# A nanobody against a FeoA domain protein

A phenylalanine on a β-strand, with helices nearby, marks this site on the FeoA domain protein of Fannyhessea vaginae. All structures and binding effects described here come from computer prediction, not from experiments.

Target sequence: MQQNKTVEIHGMSGDCMPLSFMREGSVCRVCAVRGNDDTKHHITSLGFVDGALVEIISKLSGSVIVRIKGTTFGIGSEIARRIYVH

Starting nanobody (VHH): EVQLLESGGGEVQPGGSLRLSCAASGFTFSSYYMSWYRQAPGKQREWVSTINTGGITYYAESVKGRFTISRDNAKNTLYLQMSSLRAEDTAVYYCAKNIFGFWNIDGGIFSYWGQGTLVTVKP

The two are predicted to dock like this:
Amino acid sequence: MQQNKTVEIHGMSGDCMPLSFMREGSVCRVCAVRGNDDTKHHITSLGFVDGALVEIISKLSGSVIVRIKGTTFGIGSEIARRIYVH
Amino acid sequence: EVQLLESGGGEVQPGGSLRLSCAASGFTFSSYYMSWYRQAPGKQREWVSTINTGGITYYAESVKGRFTISRDNAKNTLYLQMSSLRAEDTAVYYCAKNIFGFWNIDGGIFSYWGQGTLVTVKP
């Protein structure tokens, strides 16, 4: 009997995942932002920096509405996929 | 140099319909998310709807099912079709240019705004 990687699920998928995978009502922390220099710079300039708390307010059609530092943003799906959280 | 010119506002009875237009110039229209916002007298500006570069649409809960945002990239024009209008929809409606797939729900930090068009829904 051999153990599969399922025994170590938390070590792979639990560290960081795309913001879009989080459920409504979740609170999470930013761990990484992917993208080119312009995109990443813009995202981080809005407060999406390592360790920032993000509250998932609602999700619709691949987009998310989030609260970060008291400000509420809508985020398009192509941008939400570039924000990683844990 | 960015110009956003809203039109189509007016007076309407409850339950009525209006179509707003926003003519855009001074930028590559098809490359930007576009939004509608509104501001009732004495209240903060609030987000109404957003359309992305590929035509995917997003709506505030208060207007979902009643308003339809659309764009015509060949004409550099943004539209808002409003139906089932209510007194609480009375406001100045603003067209906004957004950057990089974000829109501020509480009012734009990084948006260019038009001068607005007044919609009045009479009781």
């Amino acid at each position: 009997m051999q153990q599969n990687k399922t025994v170590e699920i938390h070590g792979m998928s639990g560290d960081c995942m795309p913001l879009s995978f989080m459920r409504e009502g979740s609170v999470c922390r930013v761990c990484a932002v992917r993208g080119n220099d312009d995109t990443k710079h813009h995202i981080t300039s809005l407060g999406f920096v390592d360790g920032a708390l993000v509250e998932i307010i609602s999700k619709l059609s691949g987009s998310v509405i989030v609260r970060i530092k008291g400000t509420t943003f809508g985020i398009g799906s192509e941008i939400a996929r570039r924000i990683y959280v844990h | 140099e960015v110009q956003l010119l809203e039109s189509g506002g007016g007076e309407v009875q409850p339950g009525g319909s209006l179509r707003l237009s926003c003519a855009a110039s001074g930028f590559t229209f098809s490359s930007y998310y576009m939004s509608w916002y509104r501001q009732a007298p004495g209240k903060q500006r609030e987000w109404v709807s957003t359309i992305n570069t590929g035509g995917i649409t997003y709506y505030a809960e208060s207007v979902k099912g009643r308003f339809t945002i659309s764009r015509d990239n060949a004409k550099n024009t943004l539209y808002l079709q409003m139906s089932s209008l209510r007194a609480e929809d009375t406001a100045v409606y603003y067209c906004a240019k957004n950057i990089f797939g974000f829109w501020n729900i509480d009012g734009g930090i990084f948006s260019y705004w038009g001068q607005g068009t007044l919609v009045t829904v009479k009781p």

Numbering runs sequentially along each chain. Every mutation is in the nanobody, and each mutant is compared with the parent sequence, the best design up to that point.

## Proline in place of Phe100

Q: What does proline do at this CDR3 position?

A: Predicted binding is much stronger, and the mutation is kept. Phe100 lay against target His42, whereas proline only grazes target Ile79. Binder Tyr58 gains contacts with target Leu60 and Ser63, and binder Trp103 with target Ile65, although binder Phe102 loses some packing. Proline may stiffen the loop in a useful shape.

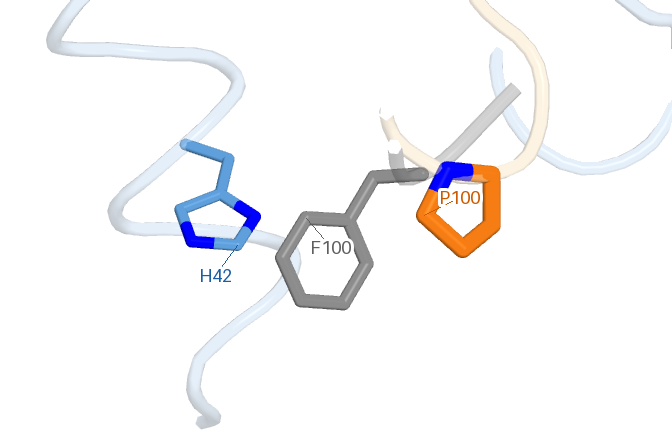
Proline (orange) in place of Phe100 (gray), with target His42 (blue). Dashes in these pictures mark polar contacts in a single prediction; the description keeps to bonds found in a majority of the models.

## Serine in place of Trp103

Q: How does serine fare at 103 in CDR3?

A: Predicted binding is much weaker. Tryptophan rested on target Ile65 and Gly74, with a backbone hydrogen bond to the latter. The serine mutant cannot be placed reliably on the target.

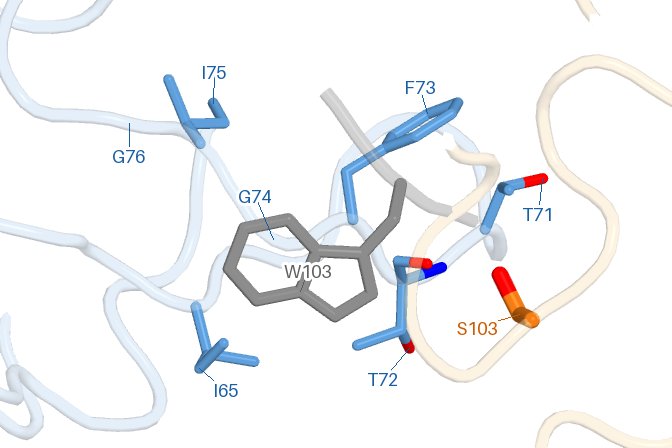
Serine in place of Trp103, overlaid on the parent pose, with target Ile65 and Gly74.

## Aspartate in place of Asn104

Q: What follows from aspartate at 104 in CDR3?

A: The mutant is predicted to bind more strongly and becomes the parent sequence. Both residues lie against target Phe73, so that contact does not explain the gain. Nearby, binder Ile99 now meets target Leu46, and binder Pro100 meets target His42.

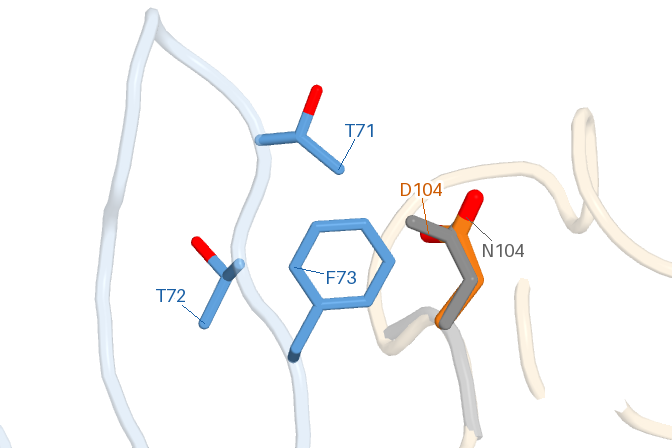
Aspartate in place of Asn104, with target Thr71, Thr72 and Phe73.

## Alanine in place of Gly101

Q: What if alanine adds a methyl group here in CDR3?

A: Much weaker binding is predicted. Alanine keeps glycine's backbone hydrogen bond to target Gly76 and adds contact with target Glu78 and Ile79. New hydrogen bonds form elsewhere, but binder Phe102 loses target Ile43. The methyl group may crowd the helix and shift the loop.

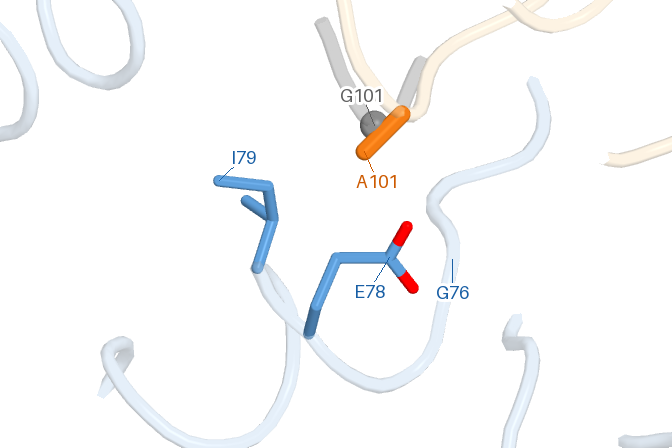
Alanine in place of Gly101, with target Gly76, Glu78 and Ile79.

## Glutamate in place of Gly101

Q: And glutamate at the same position?

A: Predicted binding is far weaker, with no dependable pose. Glycine sits close enough to bond with target Gly76, so glutamate probably lacks room, and target Glu78 may also repel it.

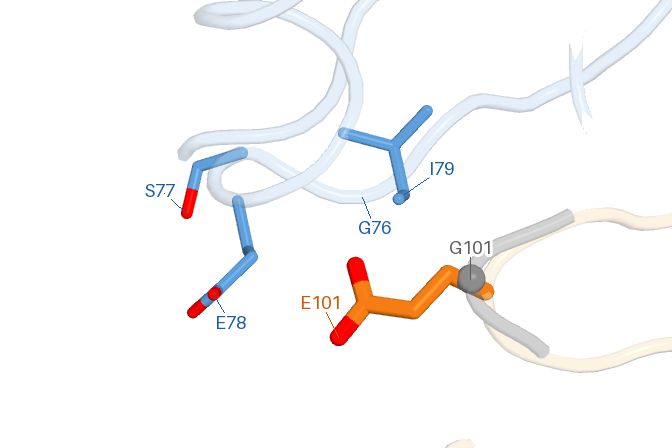
Glutamate in place of Gly101, with target Gly76 through Ile79.

## Tryptophan in place of Asp104

Q: How does tryptophan compare at 104?

A: Predicted binding is about the same, so aspartate stays. The ring keeps target Phe73 and reaches target Leu46 and Thr71, but binder Ile99 loses target Leu46 and binder Pro100 loses target His42. Gains and losses may cancel.

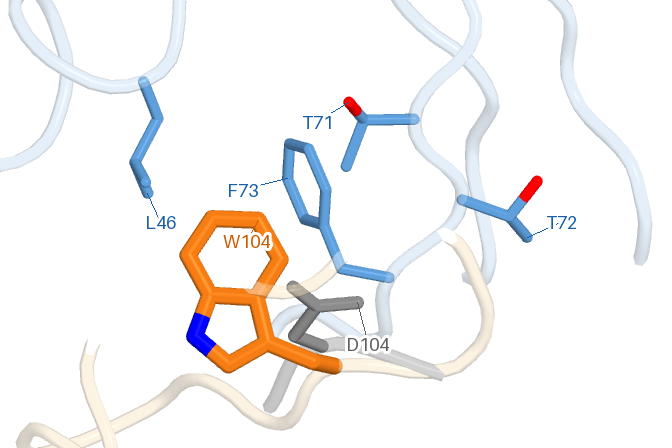
Tryptophan in place of Asp104, with target Leu46, Thr71 and Phe73.

## Lysine in place of Tyr33

Q: What does lysine do at 33 in CDR1?

A: It makes predicted binding much weaker. Tyrosine covered target Gly76 and hydrogen-bonded to target Glu78. Lysine could in principle pair with that glutamate, yet no reliable complex emerges.

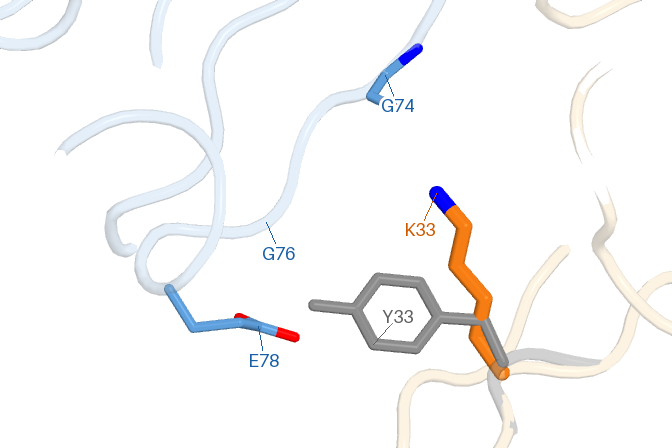
Lysine in place of Tyr33, overlaid on the parent pose, with target Gly76 and Glu78.

## Proline in place of Tyr33

Q: What about proline at 33?

A: Binding is predicted to be far weaker, and the pose is uncertain. Proline offers neither a flat ring for target Gly76 nor a hydroxyl for target Glu78, which may explain the loss.

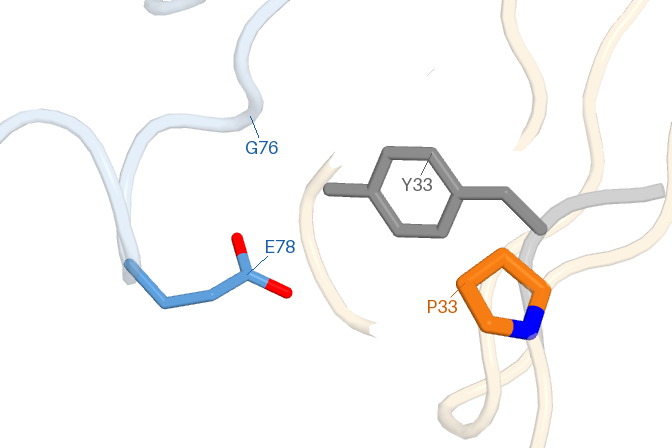
Proline in place of Tyr33, with target Gly76 and Glu78.

## Leucine in place of Ile105

Q: What happens with leucine at 105 in CDR3?

A: Predicted binding is stronger, and leucine is carried forward. Both isomers contact target Ile65, Thr72 and Phe73 and pair with the Thr72 backbone. The contacts do not explain the difference, though leucine's branching may fit better.

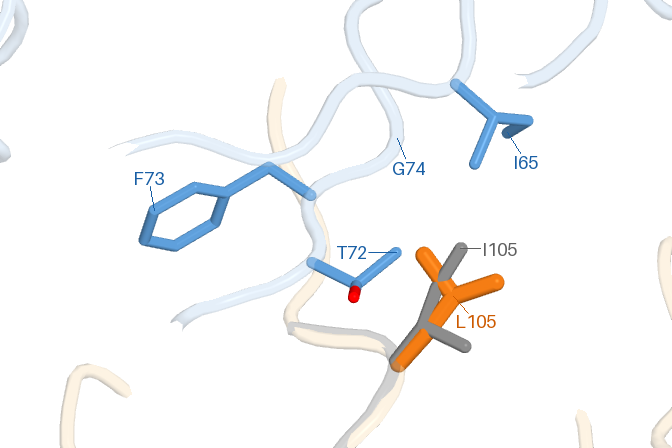
Leucine in place of Ile105, with target Ile65, Thr72 and Phe73.

## Alanine in place of Trp103

Q: How does alanine fare at 103?

A: The prediction is much weaker binding. The backbone bond to target Gly74 survives, but packing against target Ser63, Ile65 and Gly74 disappears. Binder Pro100 and Phe102 gain contacts with target His42 without making up the loss, suggesting that the indole ring itself matters.

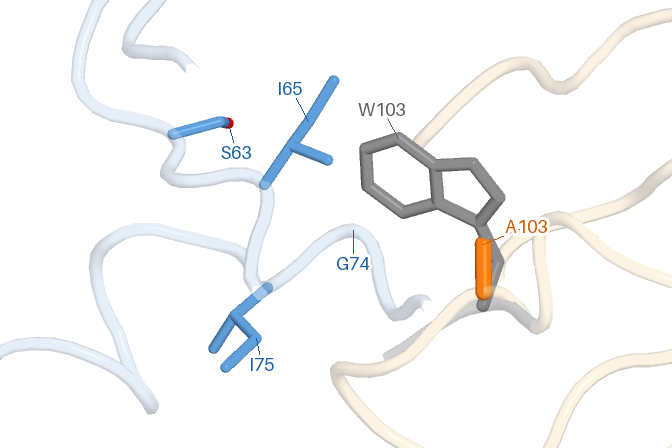
Alanine in place of Trp103, with target Ser63, Ile65 and Gly74.

## Leucine in place of Ile99

Q: What does leucine do at 99 in CDR3?

A: Predicted binding is essentially unchanged, and the mutation is not kept. Either side chain lies against target His42 and Leu46, although binder Phe102 loses target Phe48 in the mutant.

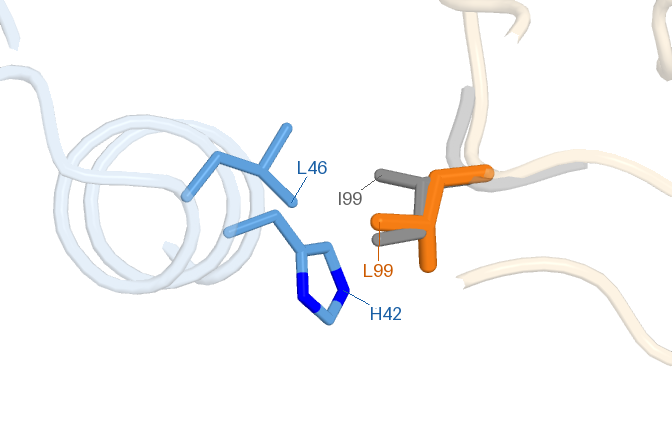
Leucine in place of Ile99, with target His42 and Leu46.

## Leucine in place of Trp103

Q: And leucine at 103?

A: Predicted binding is far weaker, without a trustworthy pose. Leucine is hydrophobic, but probably cannot span target Ser63, Ile65 and Gly74 as the broad indole does.

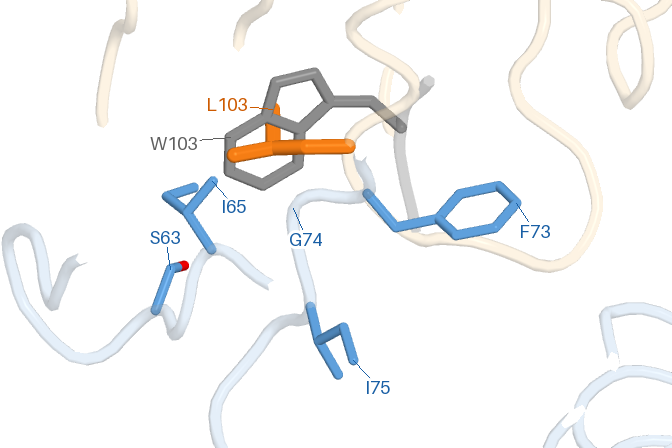
Leucine in place of Trp103, overlaid on the parent pose, with target Ser63, Ile65 and Gly74.

## Aspartate in place of Tyr58

Q: What follows from aspartate at 58 in CDR2?

A: Weaker binding is predicted. Aspartate still touches target Leu60 but lacks tyrosine's packing and hydrogen bond with target Ser63. Binder Trp103 also loses that serine, so tyrosine may help seat this edge of the interface.

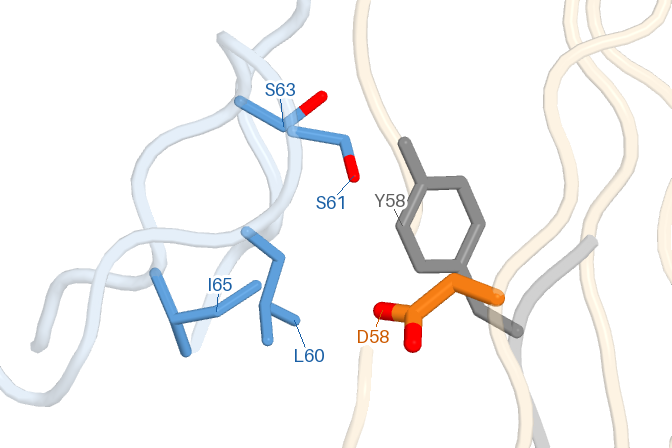
Aspartate in place of Tyr58, with target Leu60 and Ser63.

## Serine in place of Tyr33

Q: How does serine compare at 33?

A: Predicted binding is much weaker. Serine makes no lasting contact with the target. It has a hydroxyl, but seems too short to reach target Gly76 and Glu78 as tyrosine does.

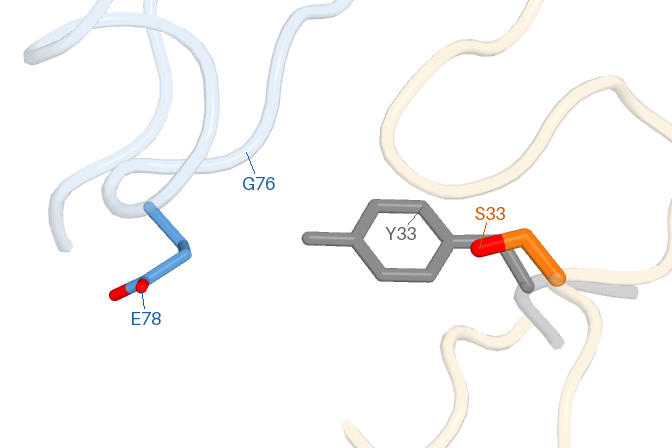
Serine in place of Tyr33, with target Gly76 and Glu78.

## Asparagine in place of Ile56

Q: What does asparagine do at 56 in CDR2?

A: Predicted binding hardly changes, and isoleucine stays. Isoleucine rests on target Ser61, in a loop, while asparagine only brushes it. That contact appears to contribute little.

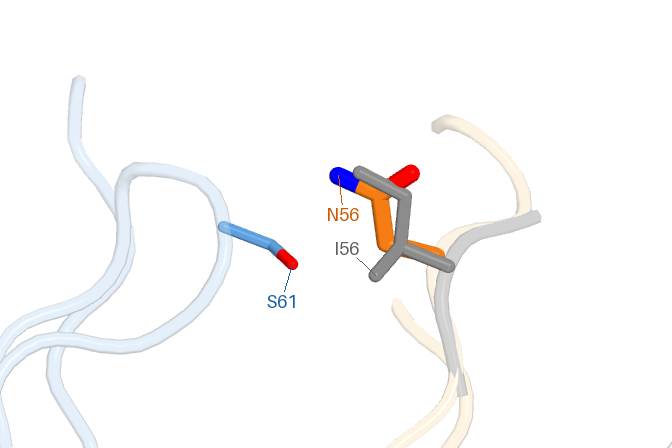
Asparagine in place of Ile56, with target Ser61.

## Arginine in place of Gly101

Q: What happens with arginine at 101?

A: Far weaker binding is predicted, with no reliable pose to preserve glycine's bond to target Gly76. Both charges fare poorly here, which points to size or backbone shape as the problem.

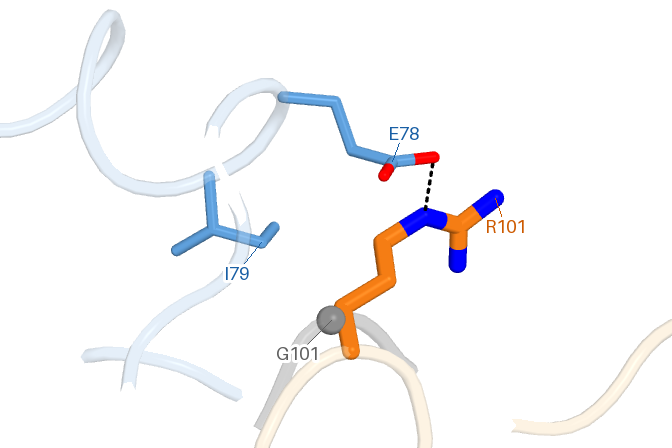
Arginine in place of Gly101, with target Glu78 and Ile79.

## Leucine in place of Gly101

Q: What about leucine at 101?

A: Predicted binding is much weaker, and the placement is uncertain. A hydrophobic side chain seems no more compatible with the backbone's close approach to target Gly76.

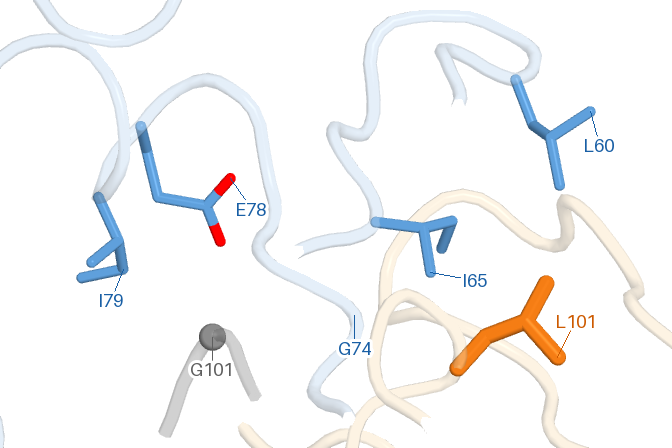
Leucine in place of Gly101, overlaid on the parent pose, with target Gly74, Glu78 and Ile79.

## Arginine in place of Ile56

Q: How does arginine fare at 56?

A: Predicted binding stays about level, so the parent sequence stands. Arginine keeps the contact with target Ser61 and adds a hydrogen bond to its backbone, perhaps merely replacing one made by water.

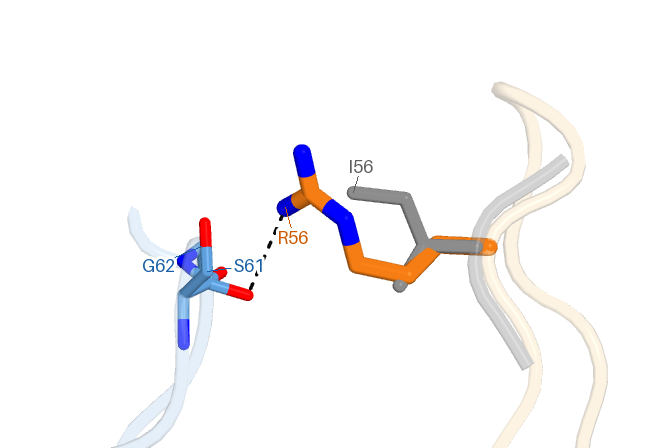
Arginine in place of Ile56, with target Ser61 and Gly62.

## Proline in place of Ile99

Q: What does proline do at 99?

A: Predicted binding is stronger, and the mutation is kept. Proline only skims target His42 and Leu46, where isoleucine packed. However, that histidine gains a hydrogen bond with the binder's Pro100 backbone and contact with binder Phe102. The benefit plausibly comes from loop shape.

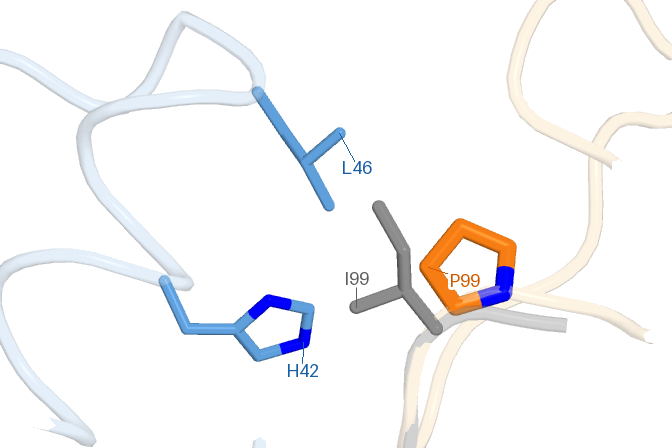
Proline in place of Ile99, with target His42 and Leu46.

## The resulting design and what the target wants

The best design of the series carries Pro99, Pro100, Asp104 and Leu105, and its predicted binding is much stronger than that of the starting nanobody.

Final sequence: EVQLLESGGGEVQPGGSLRLSCAASGFTFSSYYMSWYRQAPGKQREWVSTINTGGITYYAESVKGRFTISRDNAKNTLYLQMSSLRAEDTAVYYCAKNPPGFWDLDGGIFSYWGQGTLVTVKP

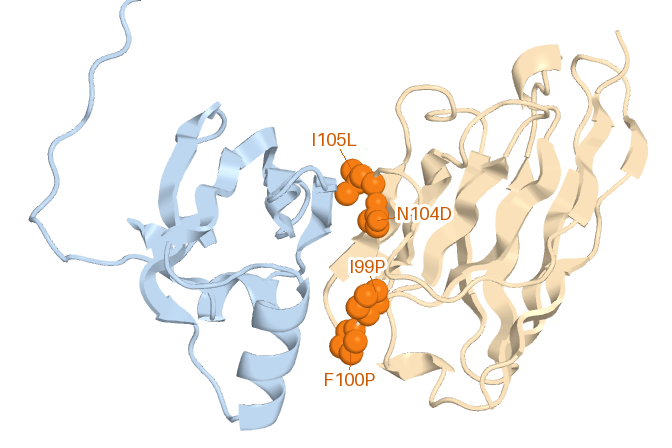
The final complex, with the target pale blue, the binder pale orange and side chains that differ from the start as orange spheres.

The predictions favor a CDR3 that pairs backbone to backbone with the target. In the confidently modelled final interface, binder Gly101, Trp103 and Leu105 bond to target Gly76, Gly74 and Thr72, respectively. Binder Phe102 sits among target His42, Ile43, Leu46, Phe48, Phe73, Ile75 and Ile79, while binder Asp106 meets target Thr72 and binder Phe110 covers target Leu46, Thr71 and Phe73. No mutant tests positions 102, 106 or 110.

Among the binder positions varied, the predictions favor glycine at 101, tryptophan's broad ring at 103, leucine at 105, and tyrosines at 33 and 58 that both pack and hydrogen-bond. Prolines are preferred at 99 and 100, probably for loop shape. Aspartate and tryptophan do about equally well at 104, and position 56 accepts both polar replacements. The changes to avoid, by these predictions, are adding a side chain at 101 and giving up the aromatic rings at 33, 58 or 103.